The target is SdhE, an FAD assembly factor from Suttonella. The site is mostly helical, bringing together residues from near the start of the chain, its middle and its C-terminal end.

Target sequence: MNPRLKWLCRRGMKELDLLMESYLQQDYPQASKARQVAFEKLLGYQDPLILDLLFGRERDADAEVQALIDILHDYQVAKAGE

Our binder is a nanobody, which starts as: QVQLVESGGGLVQPGGSLRLSCAASGSTFSEKSMGWYRQAPGKQRELVAHITSRDITNYADSVKGRFTISRDNAKNTVYLQMNSLKPEDTAVYYCNEIGLGLEDGRIVPVPNEDSWGQGTQVTVSS

Structure prediction before any mutation:
């Protein structure tokens, strides 16, 4: 696991930290290069933008980032039912 | 502007089965998480089952093993197969889109309050 990416997943909002770390541990190693680049780009966004994207208040013009947001949205919806 | 039309309810005996359908109109159905809610008289509407755009499902404990949610994106339709029905399942059933919101610093599922349909009545009685 990349220590730099693990550090970037720490945002100071517990649920966002868990979501990002979970993706980094479970999906990122098996993801395509394009998806990995999109995740790293997403980690560079400010938290208010990430939340707006996640909640559907905004859409990203980068199709790979938006596809990743849709995956994260589905993970969070499914998890909330636990 | 999604419009949702529920159907398939009815009167059944305990142990019986029903299949509910939810027809959605809207340009982005295949990208939406969908859920079934129910409301018994005098109670609050509760989430019963939901399914993500990638077919990940979740169920309330009270219906696990008896209900199955599914979707057909070609028909813009969500289904709820209800087996082994009990009198406690008596309610009006509604479908809706499920989004995310913030509640006390937690990310929680939220329905689209602007899109509730009429619902479909399910009555389980001998």
């Amino acid at each position: 696991m990349n220590p730099r990416l693990k550090w970037l997943c720490r945002r100071g909002m517990k649920e966002l930290d868990l979501l990002m770390e979970s993706y980094l541990q479970q999906d990122y190693p098996q993801a395509s290069k394009a998806r990995q680049v999109a995740f790293e780009k997403l980690l560079g966004y400010q938290d208010p933008l990430i939340l707006d994207l996640l909640f559907g208040r905004e859409r990203d013009a980068d199709a790979e980032v938006q596809a990743l947001i849709d995956i994260l949205h589905d993970y969070q919806v499914a998890k909330a039912g636990e | 502007q999604v419009q949702l039309v529920e159907s398939g309810g009815g009167l059944v005996q305990p142990g019986g089965s029903l299949r509910l359908s939810c027809a959605a109109s809207g340009s982005t159905f295949s990208e939406k998480s969908m859920g079934w809610y129910r409301q018994a008289p005098g109670k609050q509407r509760e989430l019963v089952a939901h399914i993500t755009s990638r077919d990940i499902t979740n169920y309330a404990d009270s219906v696990k093993g008896r209900f199955t949610i599914s979707r057909d994106n070609a028909k813009n339709t969500v289904y709820l197969q209800m087996n082994s029905l009990k009198p406690e399942d008596t309610a009006v059933y509604y479908c809706n889109e499920i989004g995310l919101g913030l509640e006390d610093g937690r990310i929680v599922p939220v329905p689209n309050e602007d899109s509730w349909g009429q619902g479909t009545q399910v009555t389980v009685s001998s």

Numbering runs sequentially along each chain, not by an antibody scheme. Every structure here, and every verdict on whether binding rises, falls or holds, is computed rather than measured. Each mutant is made from, and compared with, the best design so far, the incumbent.

## R54E in CDR2

Does R54E make the binder–target association less stable? Yes, it is predicted to be less stable. The binder's R54 forms a salt bridge with target D74 and lies against D70 and I71. Glutamate probably replaces attraction with repulsion beside these aspartates, though the mutant cannot be placed reliably.

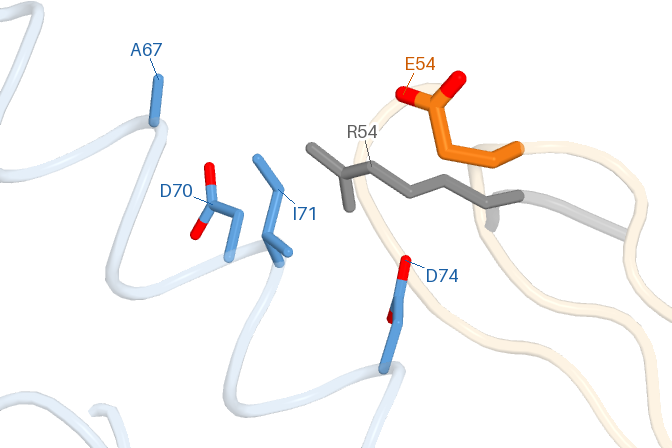
R54E beside target A67, D70, I71 and D74, with the old side chain gray, the new one orange and target residues blue. Throughout, dashed lines are the polar contacts of just the one model drawn; the text counts only contacts that most of the models share.

## R54H in CDR2

Does R54H weaken or strengthen the association? It weakens it, by prediction, and leaves no trustworthy complex to inspect. Histidine is shorter than arginine and mostly uncharged, so it probably cannot maintain the salt bridge to target D74. Merely avoiding a negative charge seems insufficient.

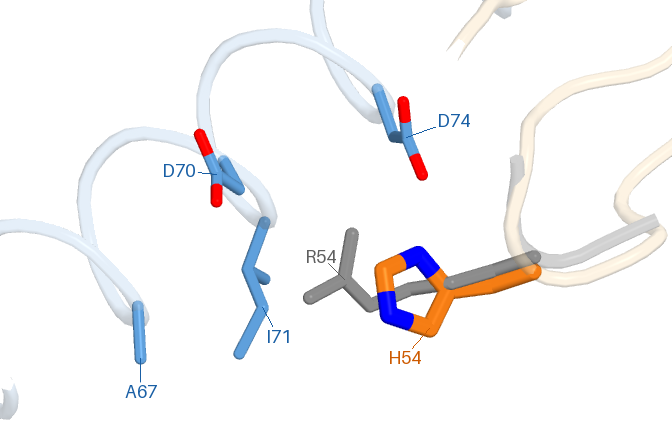
R54H with target A67, D70, I71 and D74.

## I107P in CDR3

If we swap in I107P, does the binder hold on any differently? Yes, it is predicted to lose some hold. The binder's I107 rests against target M13, E15, F55 and Q76, and its backbone hydrogen-bonds to E15. The mutant's geometry is uncertain, but small, rigid proline may cover this patch poorly or distort the loop.

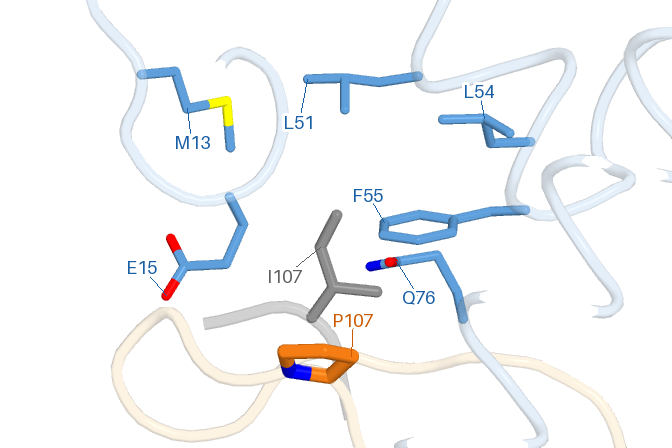
I107P among target M13, E15, F55 and Q76.

## L100I in CDR3

What is the predicted effect of L100I on binding? Negative. The binder's L100 nestles among target L54, F55, H73, Q76 and V77. Isoleucine is similarly hydrophobic but branches closer to the backbone, so shape probably matters, although we have no dependable mutant structure to check.

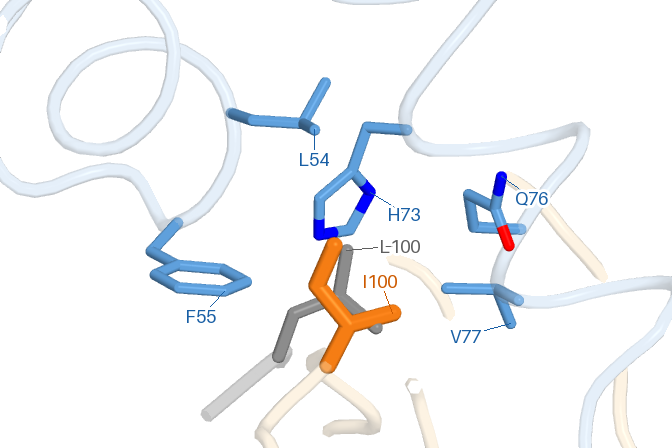
L100I with target L54, F55, H73, Q76 and V77.

## G101F in CDR3

Does G101F render the binder less effective? Yes, computed binding is poorer. The binder's G101 only grazes target F55, and with phenylalanine no convincing arrangement emerges. A nearby aromatic ring does not guarantee room for another, and the bulk may crowd the interface.

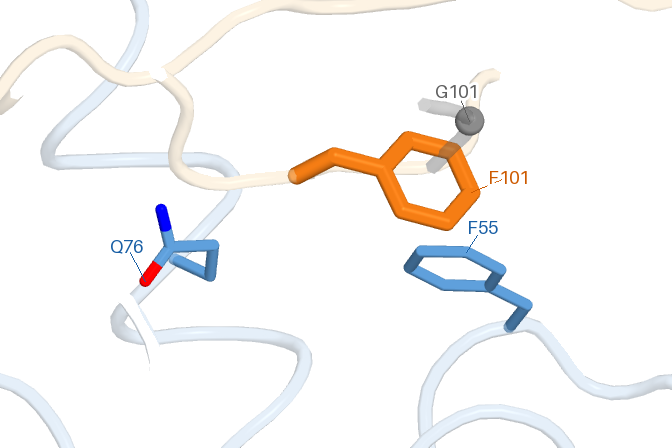
G101F laid onto the incumbent's pose, near target F55 and Q76.

## G101S in CDR3

Does G101S destabilize the association? No, predicted stability is about the same. Serine, like glycine, just brushes target F55, suggesting that a small residue fits. Gains elsewhere, including a salt bridge from binder R106 to target E15, may offset losses such as binder N58's hydrogen bond to target A78. We keep glycine.

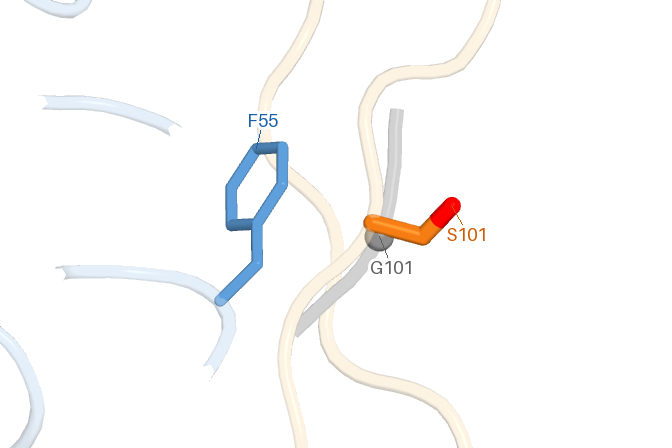
G101S next to target F55.

## T52R in CDR2

Does T52R strengthen the association or weaken it? The prediction is that it weakens it. The binder's compact T52 sits against target D74 and V77. Arginine could in principle pair with the aspartate, but it may be too large for this spot; where it would lie is unresolved.

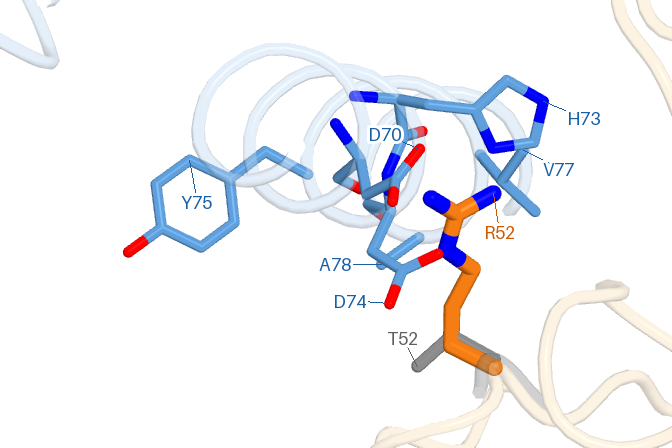
T52R overlaid on the incumbent's pose, near target D74, V77 and A78.

## P109M in CDR3

With P109M, does the binder's grip change? Yes, it is expected to loosen. The binder's P109 leans on target A80, and its ring restricts the backbone. Flexible methionine gives no reliable complex, perhaps because the loop needs that restraint.

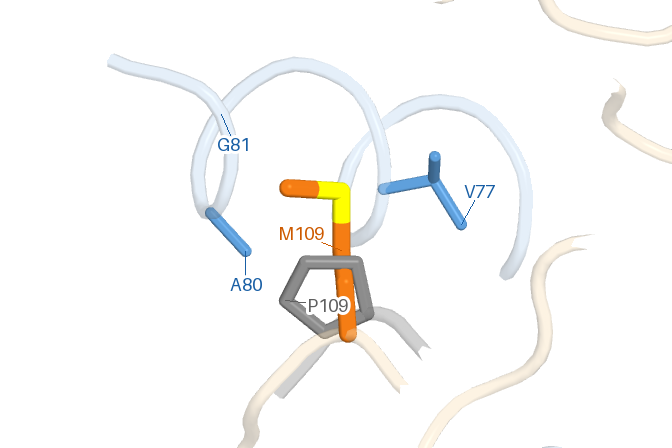
P109M near target V77, A80 and G81.

## H50R in CDR2

What is the predicted effect of H50R on binding? Positive. The binder's H50 touches target V77 and hydrogen-bonds to its backbone. Arginine gives up the packing but keeps the bond and also reaches the backbone of target A80, probably securing the target's tail. Among other shifts, binder S33 and N58 gain hydrogen bonds to target D74 and E82, respectively. This mutant becomes the incumbent.

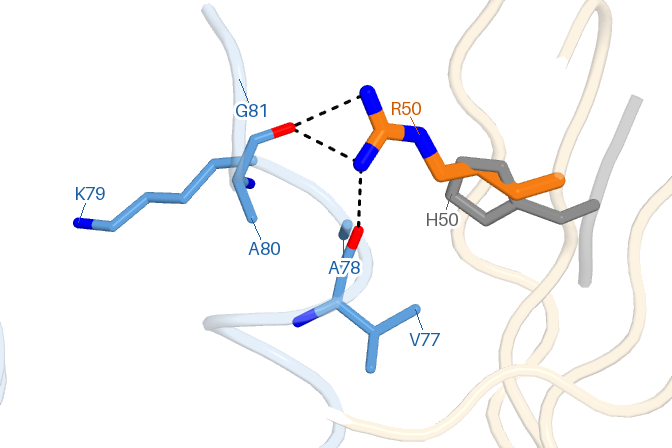
H50R alongside target V77 through G81.

## S33A in CDR1

Does S33A make the binder less effective? No, it is predicted to bind about equally well. Alanine retains serine's contact with target V77 but loses its hydrogen bond to D74. That bond appears dispensable, though other shifts, including a new backbone hydrogen bond from binder I107 to target Q76, may compensate. Serine stays.

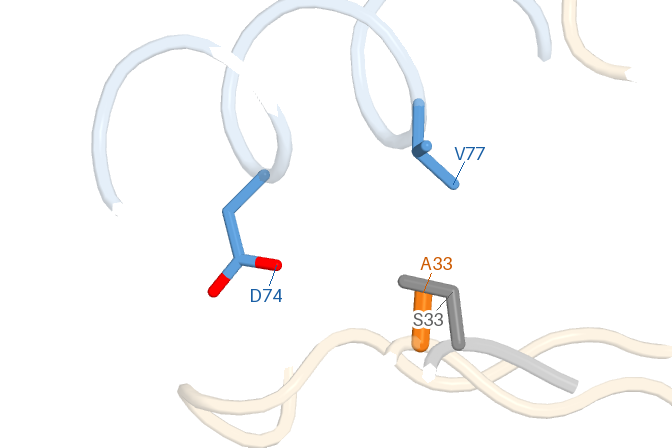
S33A with target D74 and V77.

## S53R in CDR2

Is the complex less stable with S53R? No, its computed stability hardly changes. The binder's S53 hydrogen-bonds to target D74, whereas arginine forms salt bridges with D70 and D74. Why no gain? Binder S33 loses its bond to target D74, and immobilizing a long, well-hydrated side chain may cost what it earns. The incumbent stands.

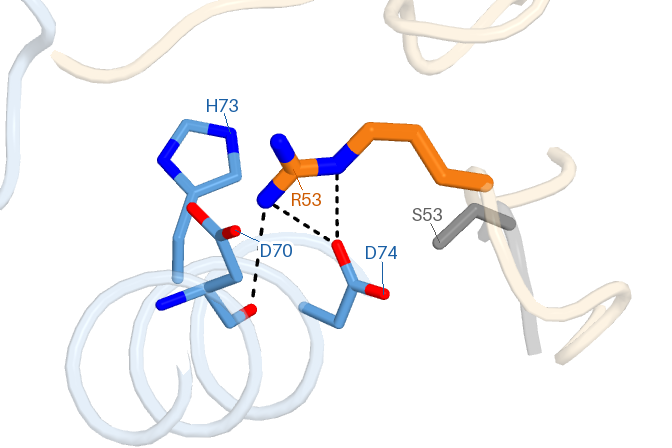
S53R beside target D70, H73 and D74.

## L100F in CDR3

Does L100F weaken or strengthen the association? It greatly weakens predicted binding. In the incumbent, L100 fits against target F55, H73, Q76 and V77. The mutant has no credible placement, but together with L100I it suggests a space suited to leucine's particular shape.

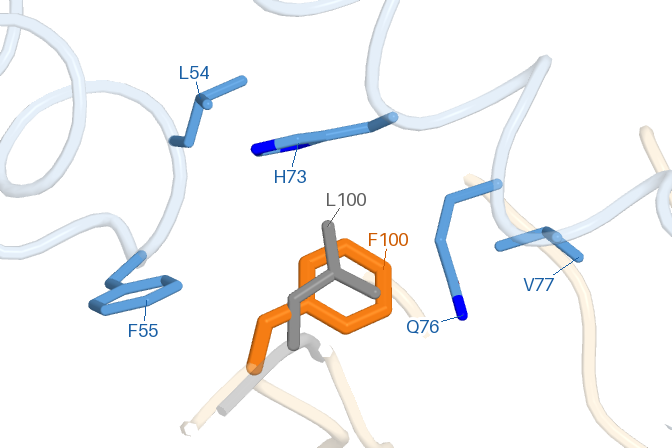
L100F among target L54, F55, H73, Q76 and V77.

## R54Q in CDR2

If we substitute R54Q, does the binder hold on differently? Yes, its predicted hold is far weaker. The incumbent's R54 contacts target I71 and pairs with D74. Glutamine, whose position remains uncertain, can hydrogen-bond but cannot form a salt bridge. As with glutamate and histidine, losing the positive charge is the likely problem.

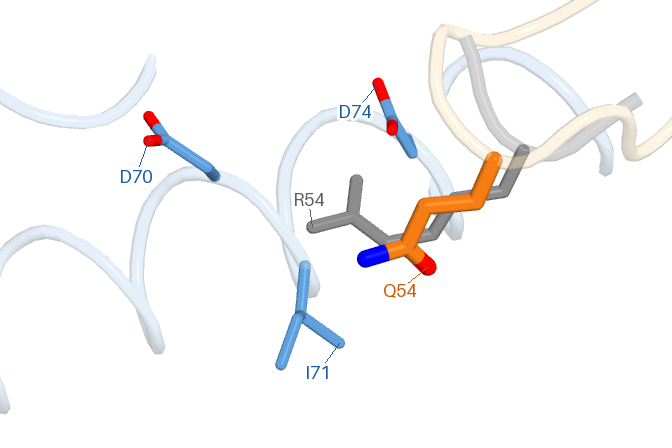
R54Q with target D70, I71 and D74.

## R106Y in CDR3

What is the effect of R106Y on binding? Strongly negative, by prediction. The binder's R106 only skims target E15, G81 and E82, and the mutant yields no clear binding geometry, so the contacts do not explain this. Longer-range attraction to the glutamates is one possibility.

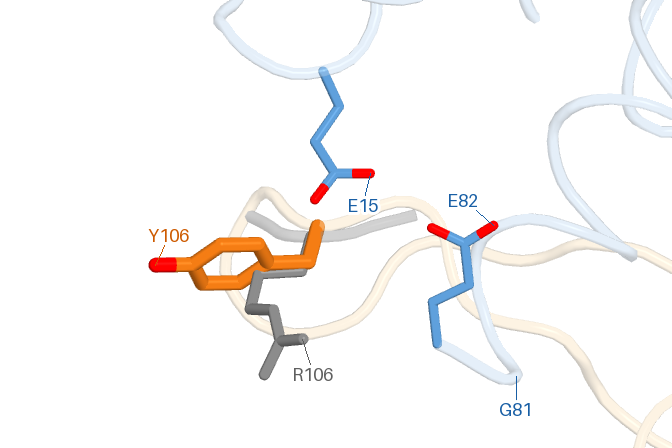
R106Y near target E15, G81 and E82.

## N58D in CDR2

Does N58D leave the binder less effective? Yes, it is predicted to bind far less well. The binder's N58 hydrogen-bonds to target E82 and the backbone of A78. We lack a reliable view of the mutant, but aspartate has no amide to donate hydrogen bonds and probably repels that glutamate.

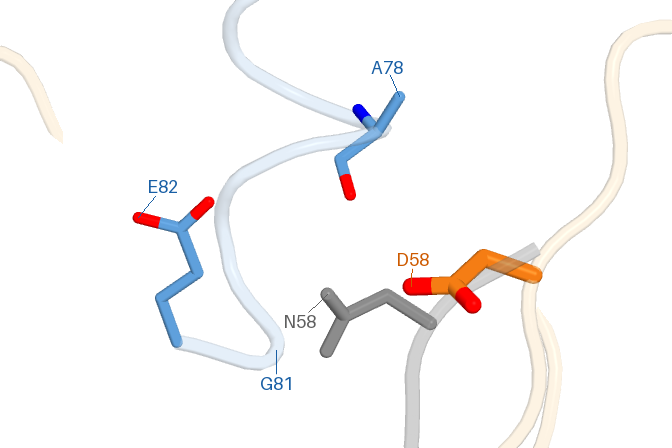
N58D with target A78, G81 and E82.

## I56M in CDR2

Does I56M make the association less stable? No, it is predicted to become more stable. The binder's I56 lies against target Y75 and A78; methionine keeps both and adds D74. Its longer, unbranched chain probably follows the helix surface more closely. M56 joins R50 in the incumbent.

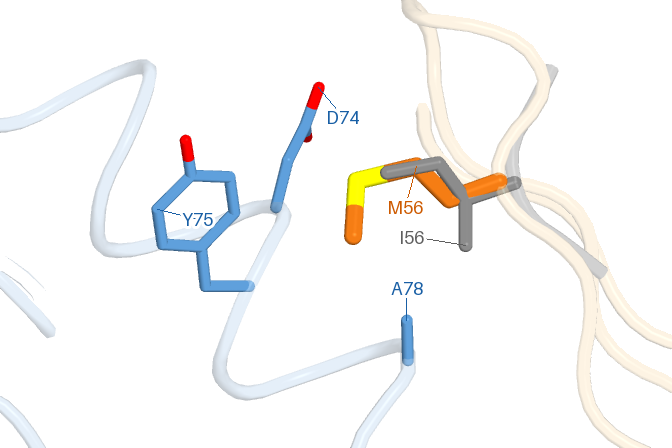
I56M beside target D74, Y75 and A78.

## I107F in CDR3

Does I107F weaken or strengthen the association? It strengthens it, as modelled. Phenylalanine retains contact with target E15, F55 and Q76 and reaches L51, while giving up M13 and the backbone hydrogen bond to E15. Binder L102 picks up target M13, and binder L100 loses target L54 and H73. Considering proline's result too, covering this patch probably matters more than that hydrogen bond. We keep the mutation.

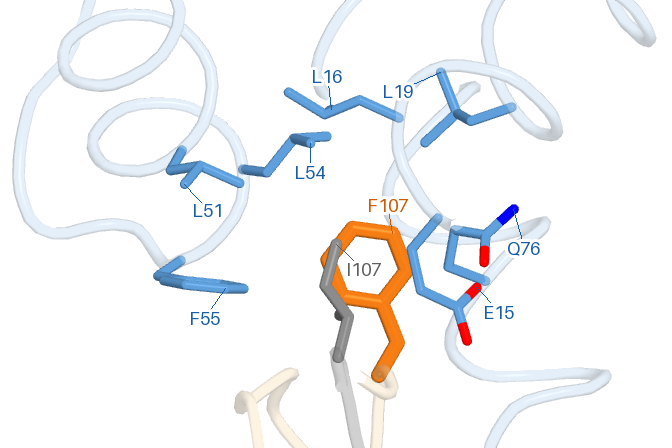
I107F among target E15, L51, F55 and Q76.

## What this target wants

The best design combines H50R, I56M and I107F. It has a confidently modelled interface and is predicted to bind far better than the start.

Final sequence: QVQLVESGGGLVQPGGSLRLSCAASGSTFSEKSMGWYRQAPGKQRELVARITSRDMTNYADSVKGRFTISRDNAKNTVYLQMNSLKPEDTAVYYCNEIGLGLEDGRFVPVPNEDSWGQGTQVTVSS

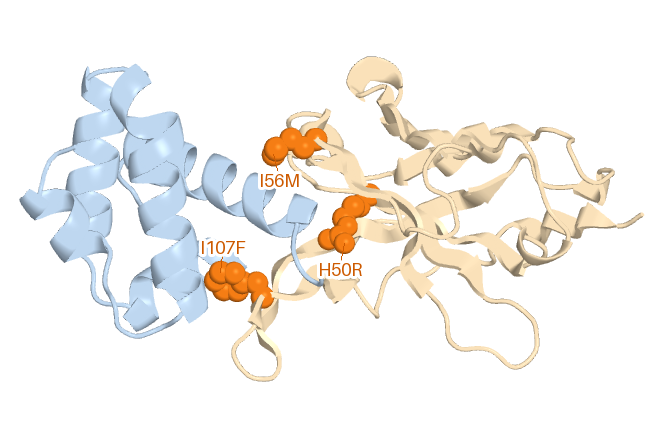
The final complex, with the target pale blue, the binder pale orange and the H50R, I56M and I107F side chains as orange spheres.

In the binder's CDR2, the predictions favor hydrogen-bond donors, R50 and N58, facing the target's tail, and a positive R54 beside target D74. They also favor compact T52 and flexible M56 against the target's last helix. In CDR3, they favor well-fitted hydrophobic residues around target F55, with leucine at 100 and phenylalanine at 107, along with P109 and, for less clear reasons, R106.

The predictions argue against acids at binder positions 54 and 58, neutral replacements at 54, bulk at 52 and 101, proline at 107, and reshaping L100. Extra salt bridges, as at 53, need not improve predicted binding.